Nanobody variants at the surface of a bacterial FeoA family protein

The surface covered by the nanobody (VHH) combined part of a helix with neighboring strands and loops of its target, a bacterial FeoA family protein. It presented both hydrophobic and charged side chains. All structures and binding effects described here were predicted, and none was measured.

Target sequence: MAELKLDDLRTGEKGKIVKILGNGSFRIRLMELGFVPGAEVKVVRYAPLKDPVEYEIKGYHITLRHEEAAQILVKKLD

Starting binder sequence: DVQLVESGGGLVQPGGSLRLSCAASESSFSLNAMAWYRQGPGEQRELVAVITSDGMAGYADSVKGRFTISRDNAKNMVYLLMSNLRPEDTAVYYCNRFQRDPWGQGTQVTVSS

Modelled complex:
């Protein structure tokens, strides 16, 4: 499967995390929240203005802006 | 090693509010994602809310919009403000580092008329 950025996924689509880009504190915080290689993430919904986007991972929902989600590489799941 | 003390539970009417507190003794508390979990009668323990060291929060779908997780890193405290409580929220609530098994005694929340 081709690698995509998480913010390229649409509502209802799922991805398996490959890695988080960069080496800053945002990457560390996301990894602490379970955004690690192999974890599954699902797009729950887009806000009315298409930003931010709500995701489901590890039993919780979290909202990320497109700029943030673009730093997360995934492989799209069927 | 790490001591986590949950408090603030009690008996409350449906629609009511409670604020749970979690006090940690670990000096590195401010560097870790923290979470609230709950276990209702006869149920498996479930994640309720998670918060990063810098305040990014996530919520279980069942509590989204009603519960708010927050933290005070200077005091090594995590809070769970529960609003619009329902009988289904009745459980023992535990706090811990995210994805760690709870070690505390928990605090009982009972929502009943």
């Amino acid at each position: 499967m081709a690698e995509l950025k998480l913010d390229d996924l649409r509502t209802g689509e799922k991805g398996k995390i490959v890695k988080i880009l960069g080496n800053g504190s945002f990457r560390i915080r996301l990894m602490e929240l379970g955004f690690v290689p192999g974890a599954e993430v699902k797009v729950v919904r887009y806000a009315p203005l298409k930003d931010p986007v709500e995701y489901e991972i590890k039993g919780y929902h979290i909202t990320l802006r497109h700029e943030e989600a673009a730093q997360i590489l995934v492989k799209k799941l069927d | 090693d790490v001591q986590l003390v949950e408090s603030g539970g009690g008996l409350v009417q449906p629609g009511g509010s409670l604020r749970l507190s979690c006090a940690a003794s670990e000096s590195s508390f401010s560097l870790n994602a923290m979470a609230w979990y709950r276990q209702g009668p006869g149920e498996q323990r479930e994640l309720v809310a998670v918060i990063t060291s810098d305040g990014m929060a996530g919520y279980a779908d069942s509590v989204k919009g009603r519960f708010t997780i927050s933290r005070d890193n200077a005091k090594n405290m995590v809070y769970l403000l529960m609003s619009n409580l329902r009988p289904e929220d009745t459980a023992v609530y535990y706090c811990n580092r995210f994805q760690r098994d709870p070690w505390g005694q928990g605090t009982q929340v009972t929502v009943s008329s």

Residues are numbered sequentially along each chain, not by an antibody scheme. In the starting model, binder V50 in CDR2 and F98 in CDR3 both lay against target L33 and Y60. Also in CDR2, T52 met target R29 and L33, D54 met target R29, and M56 rested on target F26, L33 and I62. Binder Y59 shared a main-chain hydrogen bond with target H61. From the framework, L47 touched target Y60, D61 touched target H61, and K64 formed a salt bridge with target E54. Each variant was made by editing the best binder up to that point, called the parent.

Variant 1, M56I with F98W, scored far below the parent. Both edits replaced side chains that lay on target L33, and no reliable binding pose was predicted. Since both positions stayed hydrophobic, shape may have been the problem, whether the early branch of isoleucine or the larger ring of tryptophan.

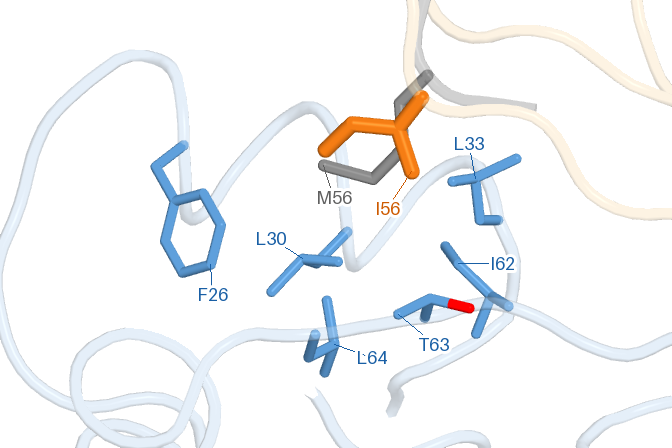
Binder edit M56I is shown with the old side chain in gray, the new one in orange and target residues, including F26, L33 and I62, in blue. Each close-up shows one of several predicted models, with close polar atoms joined by dashes; a bond that most other predictions lack is treated as absent in the text.

Variant 2 combined T52S, D54F, G58L and F98R and was strongly disfavored by the calculation. The binder could not be placed with confidence. Removing an acid beside target R29 and putting a charge against target L33 and Y60 were both plausible costs.

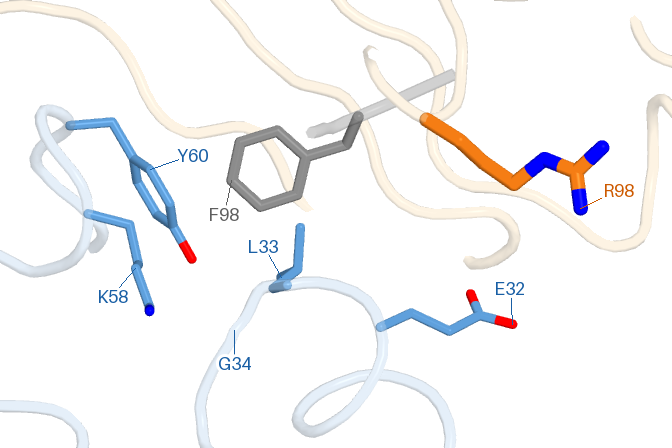
Binder edit F98R is laid onto the parent's pose near target L33, K58 and Y60.

With M56F and Q99A, variant 3 scored far below the parent. It exchanged the flexible methionine on target F26, L33 and I62 for a rigid ring and shortened a glutamine that grazed target K58. Without a dependable pose, the loss could not be assigned to either edit.

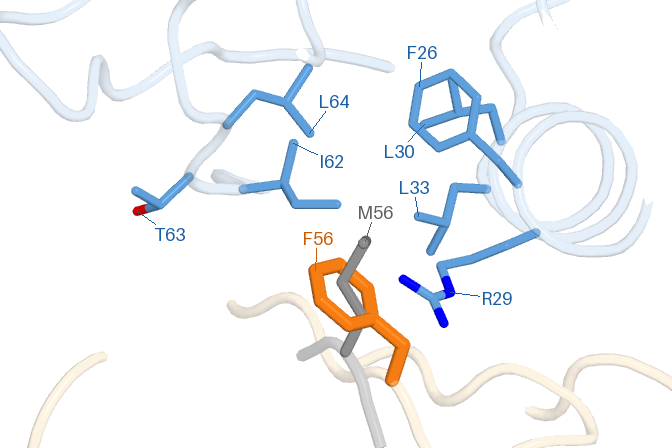
Binder edit M56F is shown with target F26, R29, L33 and I62.

Variant 4 carried L31D, M56F, Y59R and F98L, and the calculation strongly disfavored it. Its placement was uncertain. The new aspartate may have been repelled by target E32, and leucine offered less surface than phenylalanine to target L33 and Y60. Binder Y59 had bonded to target H61 through its backbone, so that contact said little about the arginine.

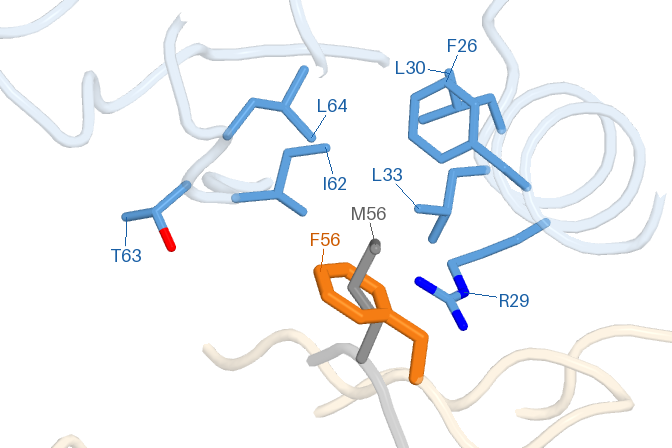
Binder edit M56F appears among target F26, R29, L30, L33 and I62.

T52V and F98M together put variant 5 far below the parent. Valine kept roughly the shape of threonine beside target R29 and L33, whereas methionine removed an aromatic ring from target L33 and Y60. The lost ring was one possible cause, but no credible complex emerged to support this.

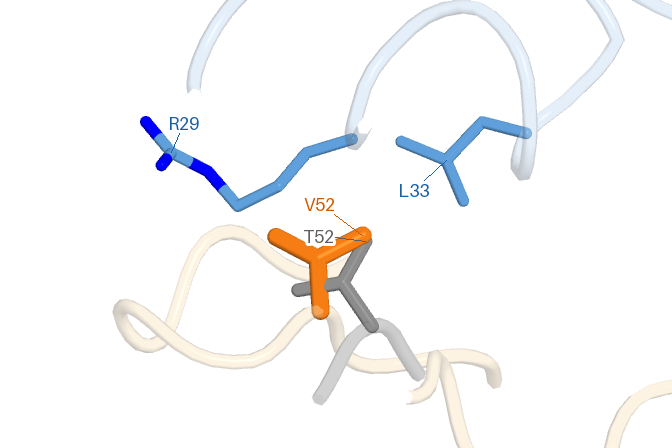
Binder edit T52V is shown beside target R29 and L33.

In variant 6, F98D and Q99L were heavily disfavored by the calculation. No pose was well defined. An aspartate against target L33 and Y60 would probably have had to shed water without gaining much in return, and leucine offered no polar partner to target K58.

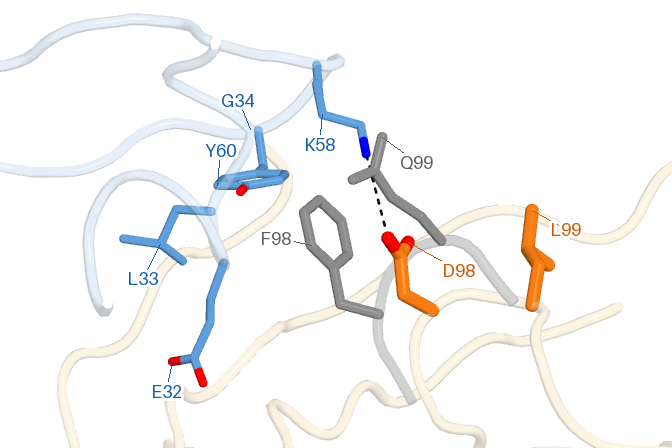
Binder edits F98D and Q99L are shown with target L33, K58 and Y60.

Variant 7 introduced G58A, F98L, Q99R and R100K and scored far below the parent. Its binding mode was unresolved. Arginine at binder position 99 may have repelled target K58, while leucine at 98 may have covered the hydrophobic patch less well. Binder R100 had made no consistent contact.

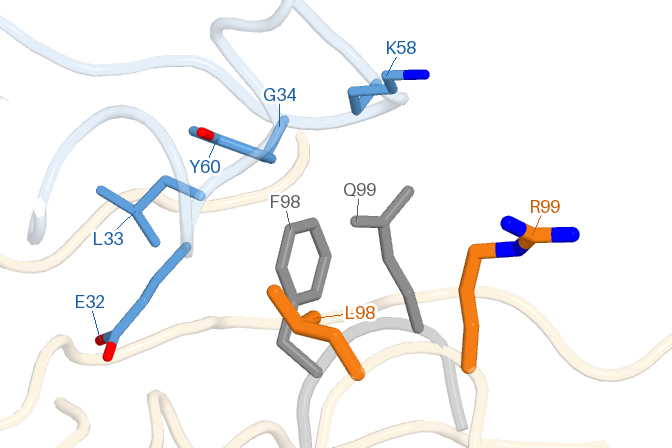
Binder edits F98L and Q99R are overlaid on the parent's pose near target L33, K58 and Y60.

V50Y, S53Q, M56L and F98M made up variant 8, which the calculation disfavored by a wide margin. Binder V50, M56 and F98 had all converged on target L33. Reshaping them together may have spoiled that fit, and the prediction settled on no alternative.

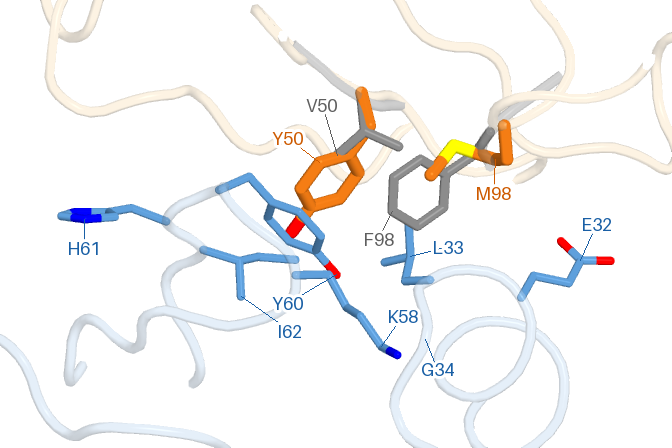
Binder edits F98M and V50Y are laid onto the parent's pose beside target L33, Y60 and I62.

Variant 9 paired V50Y with A57M and scored far below the parent. It too lacked a trustworthy pose. Binder A57 had only brushed target H61 and I62, whereas V50 sat directly on target L33 and Y60, so crowding by tyrosine seemed the likelier cause, although it was not tested alone.

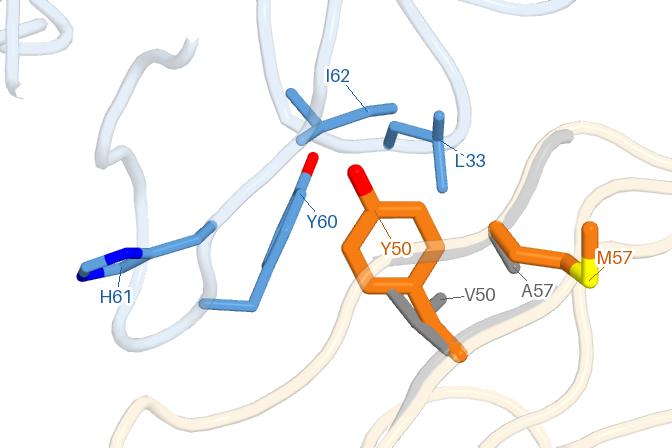
Binder edits V50Y and A57M are superimposed on the parent's pose with target L33, Y60, H61 and I62.

Variant 10, with L31N, A33R, D54Y and Q99Y, was strongly disfavored by the calculation. No firm arrangement was found. A long arginine replaced an alanine at the edge of target E32, and tyrosine replaced the acid beside target R29, suggesting excess bulk, poorer charge matching or both.

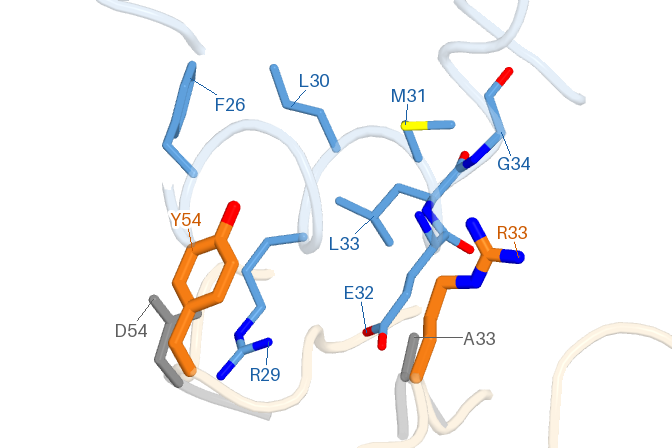
Binder edits A33R and D54Y are laid onto the parent's pose near target R29, E32 and L33.

Variant 11, with T52A and Q99E, was strongly favored by the calculation. Alanine preserved the contacts with target R29 and L33, so the threonine hydroxyl was apparently dispensable. Where glutamine had only grazed target K58, the similarly sized but negative glutamate formed a salt bridge. That pairing was the most visible explanation, though the two edits were not separated. Both were carried forward in the new parent.

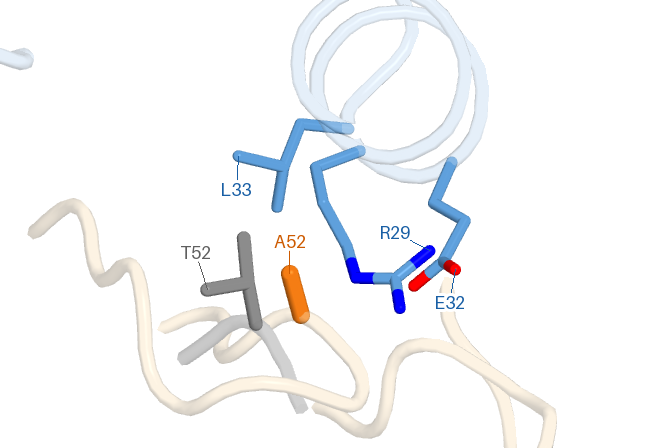
Binder edit T52A is shown with target R29, E32 and L33.

I51R and A52Y left variant 12 far below this new parent. The complex could not be modeled reliably. Binder A52 lay close against target R29 and L33, probably leaving little room for tyrosine. Binder I51 had scarcely touched target L33, but this position usually faces into the nanobody, where arginine could disturb the fold.

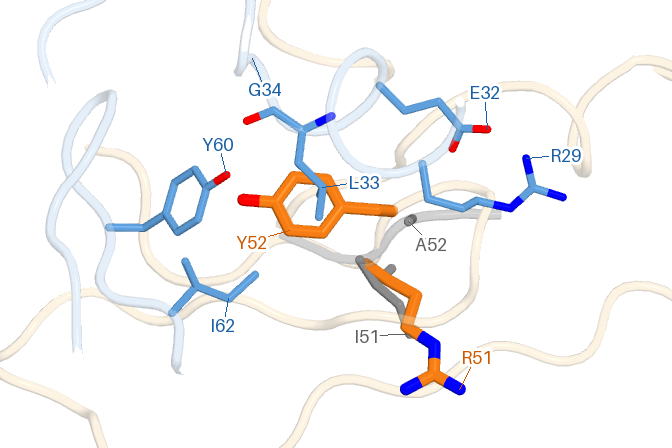
Binder edits A52Y and I51R are overlaid on the parent's pose near target R29, E32 and L33.

Variant 13 contained A33K and A57W and was heavily disfavored by the calculation. Binder A33 rested on target E32 in the parent. Lysine might have complemented that acid, yet no convincing pose resulted, perhaps because the space was too tight. The large tryptophan near target I62 could also have been responsible.

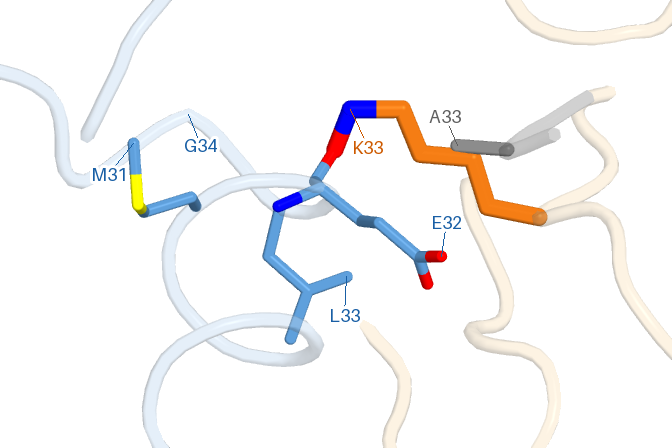
Binder edit A33K is shown beside target M31, E32, L33 and G34.

N32Y and A57P, in variant 14, scored below the parent. Binder positions 32 and 57 remained in only marginal contact with target E32 and I62, respectively, so the contacts did not explain the decline. Proline may have strained the CDR2 backbone.

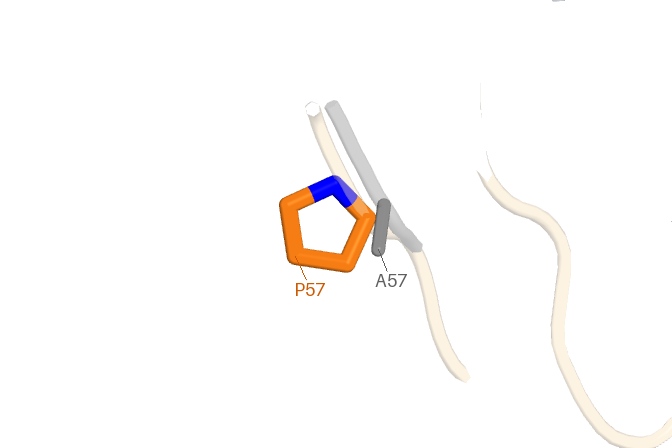
Binder edit A57P is shown with no target residue close enough to be drawn.

Variant 15 combined L31G, M56F, G58A and D101T and scored above the parent. Binder F56 retained the methionine's contacts with target L33 and I62 and exchanged target F26 for R29. The methyl group of binder A58 reached target Y60, which glycine had only skimmed. Binder G31 remained peripheral to target E32, and T101 made no lasting contact. Elsewhere, binder L47 gained a contact with target G59, while binder K64 lost its close packing against target E54 but kept the salt bridge.

Better filling of the hydrophobic surface plausibly explained the gain, though no edit was isolated. M56F and G58A had each appeared in strongly disfavored variants, so those results may have reflected the accompanying edits or the earlier parent. All four edits passed into the new parent.

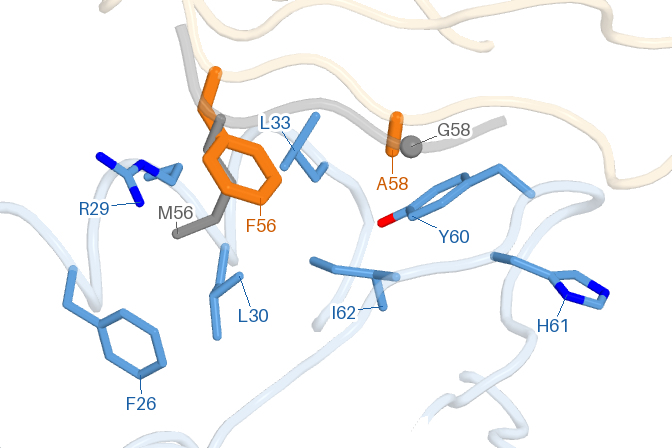
Binder edits M56F and G58A are shown with target R29, L33, Y60 and I62.

G31D, N32V, S53I and E99Y gave variant 16, which the calculation strongly disfavored. In the parent, binder S53 hydrogen-bonded to target E32 and binder E99 paired with target K58. The edits removed both the hydroxyl and the charge and added an acid near target E32, any of which might explain the absence of a reliable pose.

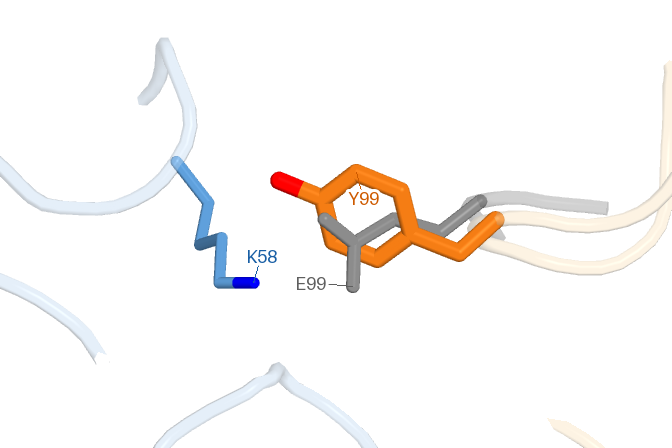
Binder edit E99Y is laid onto the parent's pose beside target K58.

Variant 17, G31N with A58H, fell far below the parent. Its position on the target was uncertain. Binder G31 had been peripheral, but A58 fitted directly against target Y60, where a histidine ring may have been too large.

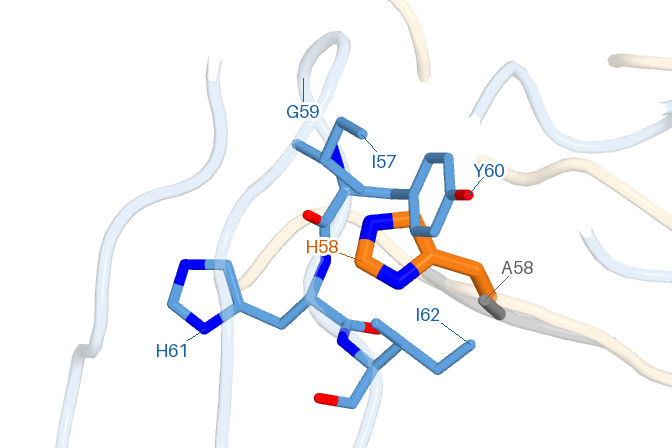
Binder edit A58H is superimposed on the parent's pose near target G59, Y60, H61 and I62.

A33T and S53P were combined in variant 18 and strongly disfavored by the calculation. Both replaced residues had engaged target E32, and no well-supported complex remained. Proline lacks both the hydroxyl and the backbone NH of serine, so it probably disrupted the hydrogen bonding, while threonine may have crowded the same glutamate.

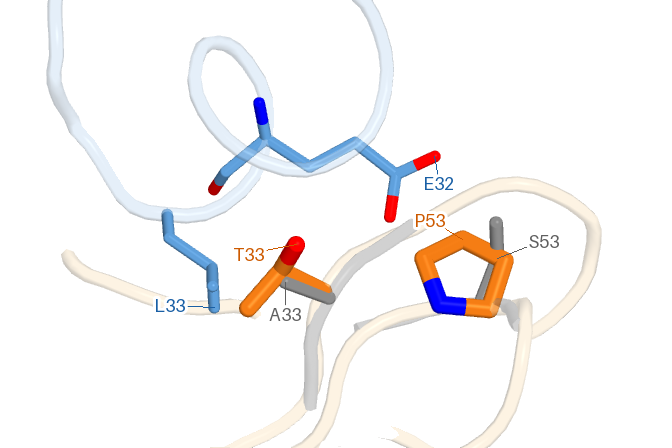
Binder edits A33T and S53P are overlaid on the parent's pose with target E32 and L33.

Variant 19 carried A58R and F98L and scored far below the parent. Binder R58 still lay on target Y60, but L98 lost that contact while keeping target L33 and K58. Binder L47 and D54 also lost their packing against target G59 and R29, respectively, and the main-chain bond from binder Y59 to target H61 disappeared. These scattered losses suggested that the long arginine, the smaller leucine or both had shifted the whole interface.

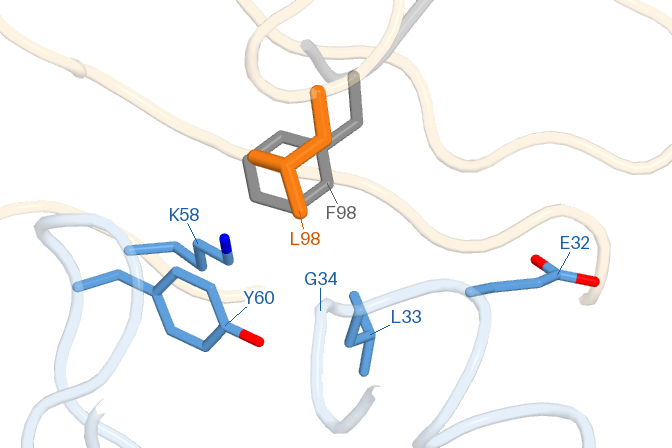
Binder edit F98L is shown with target L33, K58 and Y60.

The best design overall was variant 15, which scored far above the starting binder and carried L31G, T52A, M56F, G58A, Q99E and D101T. Its interface was predicted with confidence.

Final binder sequence: DVQLVESGGGLVQPGGSLRLSCAASESSFSGNAMAWYRQGPGEQRELVAVIASDGFAAYADSVKGRFTISRDNAKNMVYLLMSNLRPEDTAVYYCNRFERTPWGQGTQVTVSS

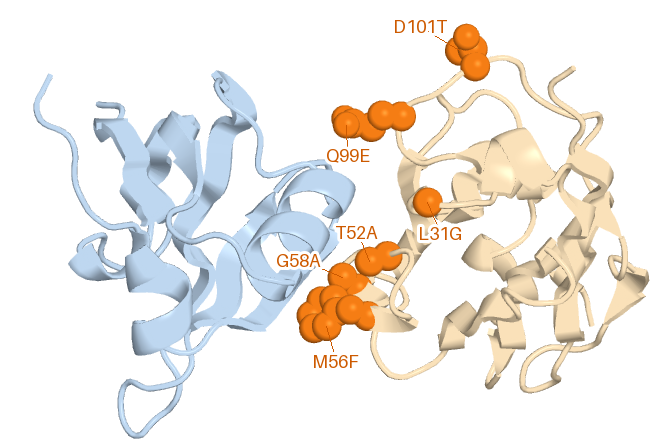
The whole final complex is shown with the target in pale blue, the binder in pale orange and side chains that differ from the start as orange spheres.

Taken together, the predictions favored a binder that closely covered target L33, Y60 and I62 with hydrophobic side chains. Phenylalanines at binder positions 56 and 98, along with L47 and V50, supplied most of that cover, and alanines suited the apparently tight positions 33, 52 and 58. Around this center, the favored design matched the target's charges: binder E99 with target K58, binder D54 with target R29, and binder K64 with target E54. It also had hydrogen bonds from binder S53 to target E32 and from the backbone of binder Y59 to target H61.

The predictions disfavored every variant that replaced binder F98, put bulky side chains at binder positions 33, 50, 52 or 58, or removed S53 or D54. The same held for replacing binder A57 and for hydrophobic or positive residues at binder position 99. Because edits always came in groups, these were patterns across variants, and no single substitution's effect on predicted binding was established.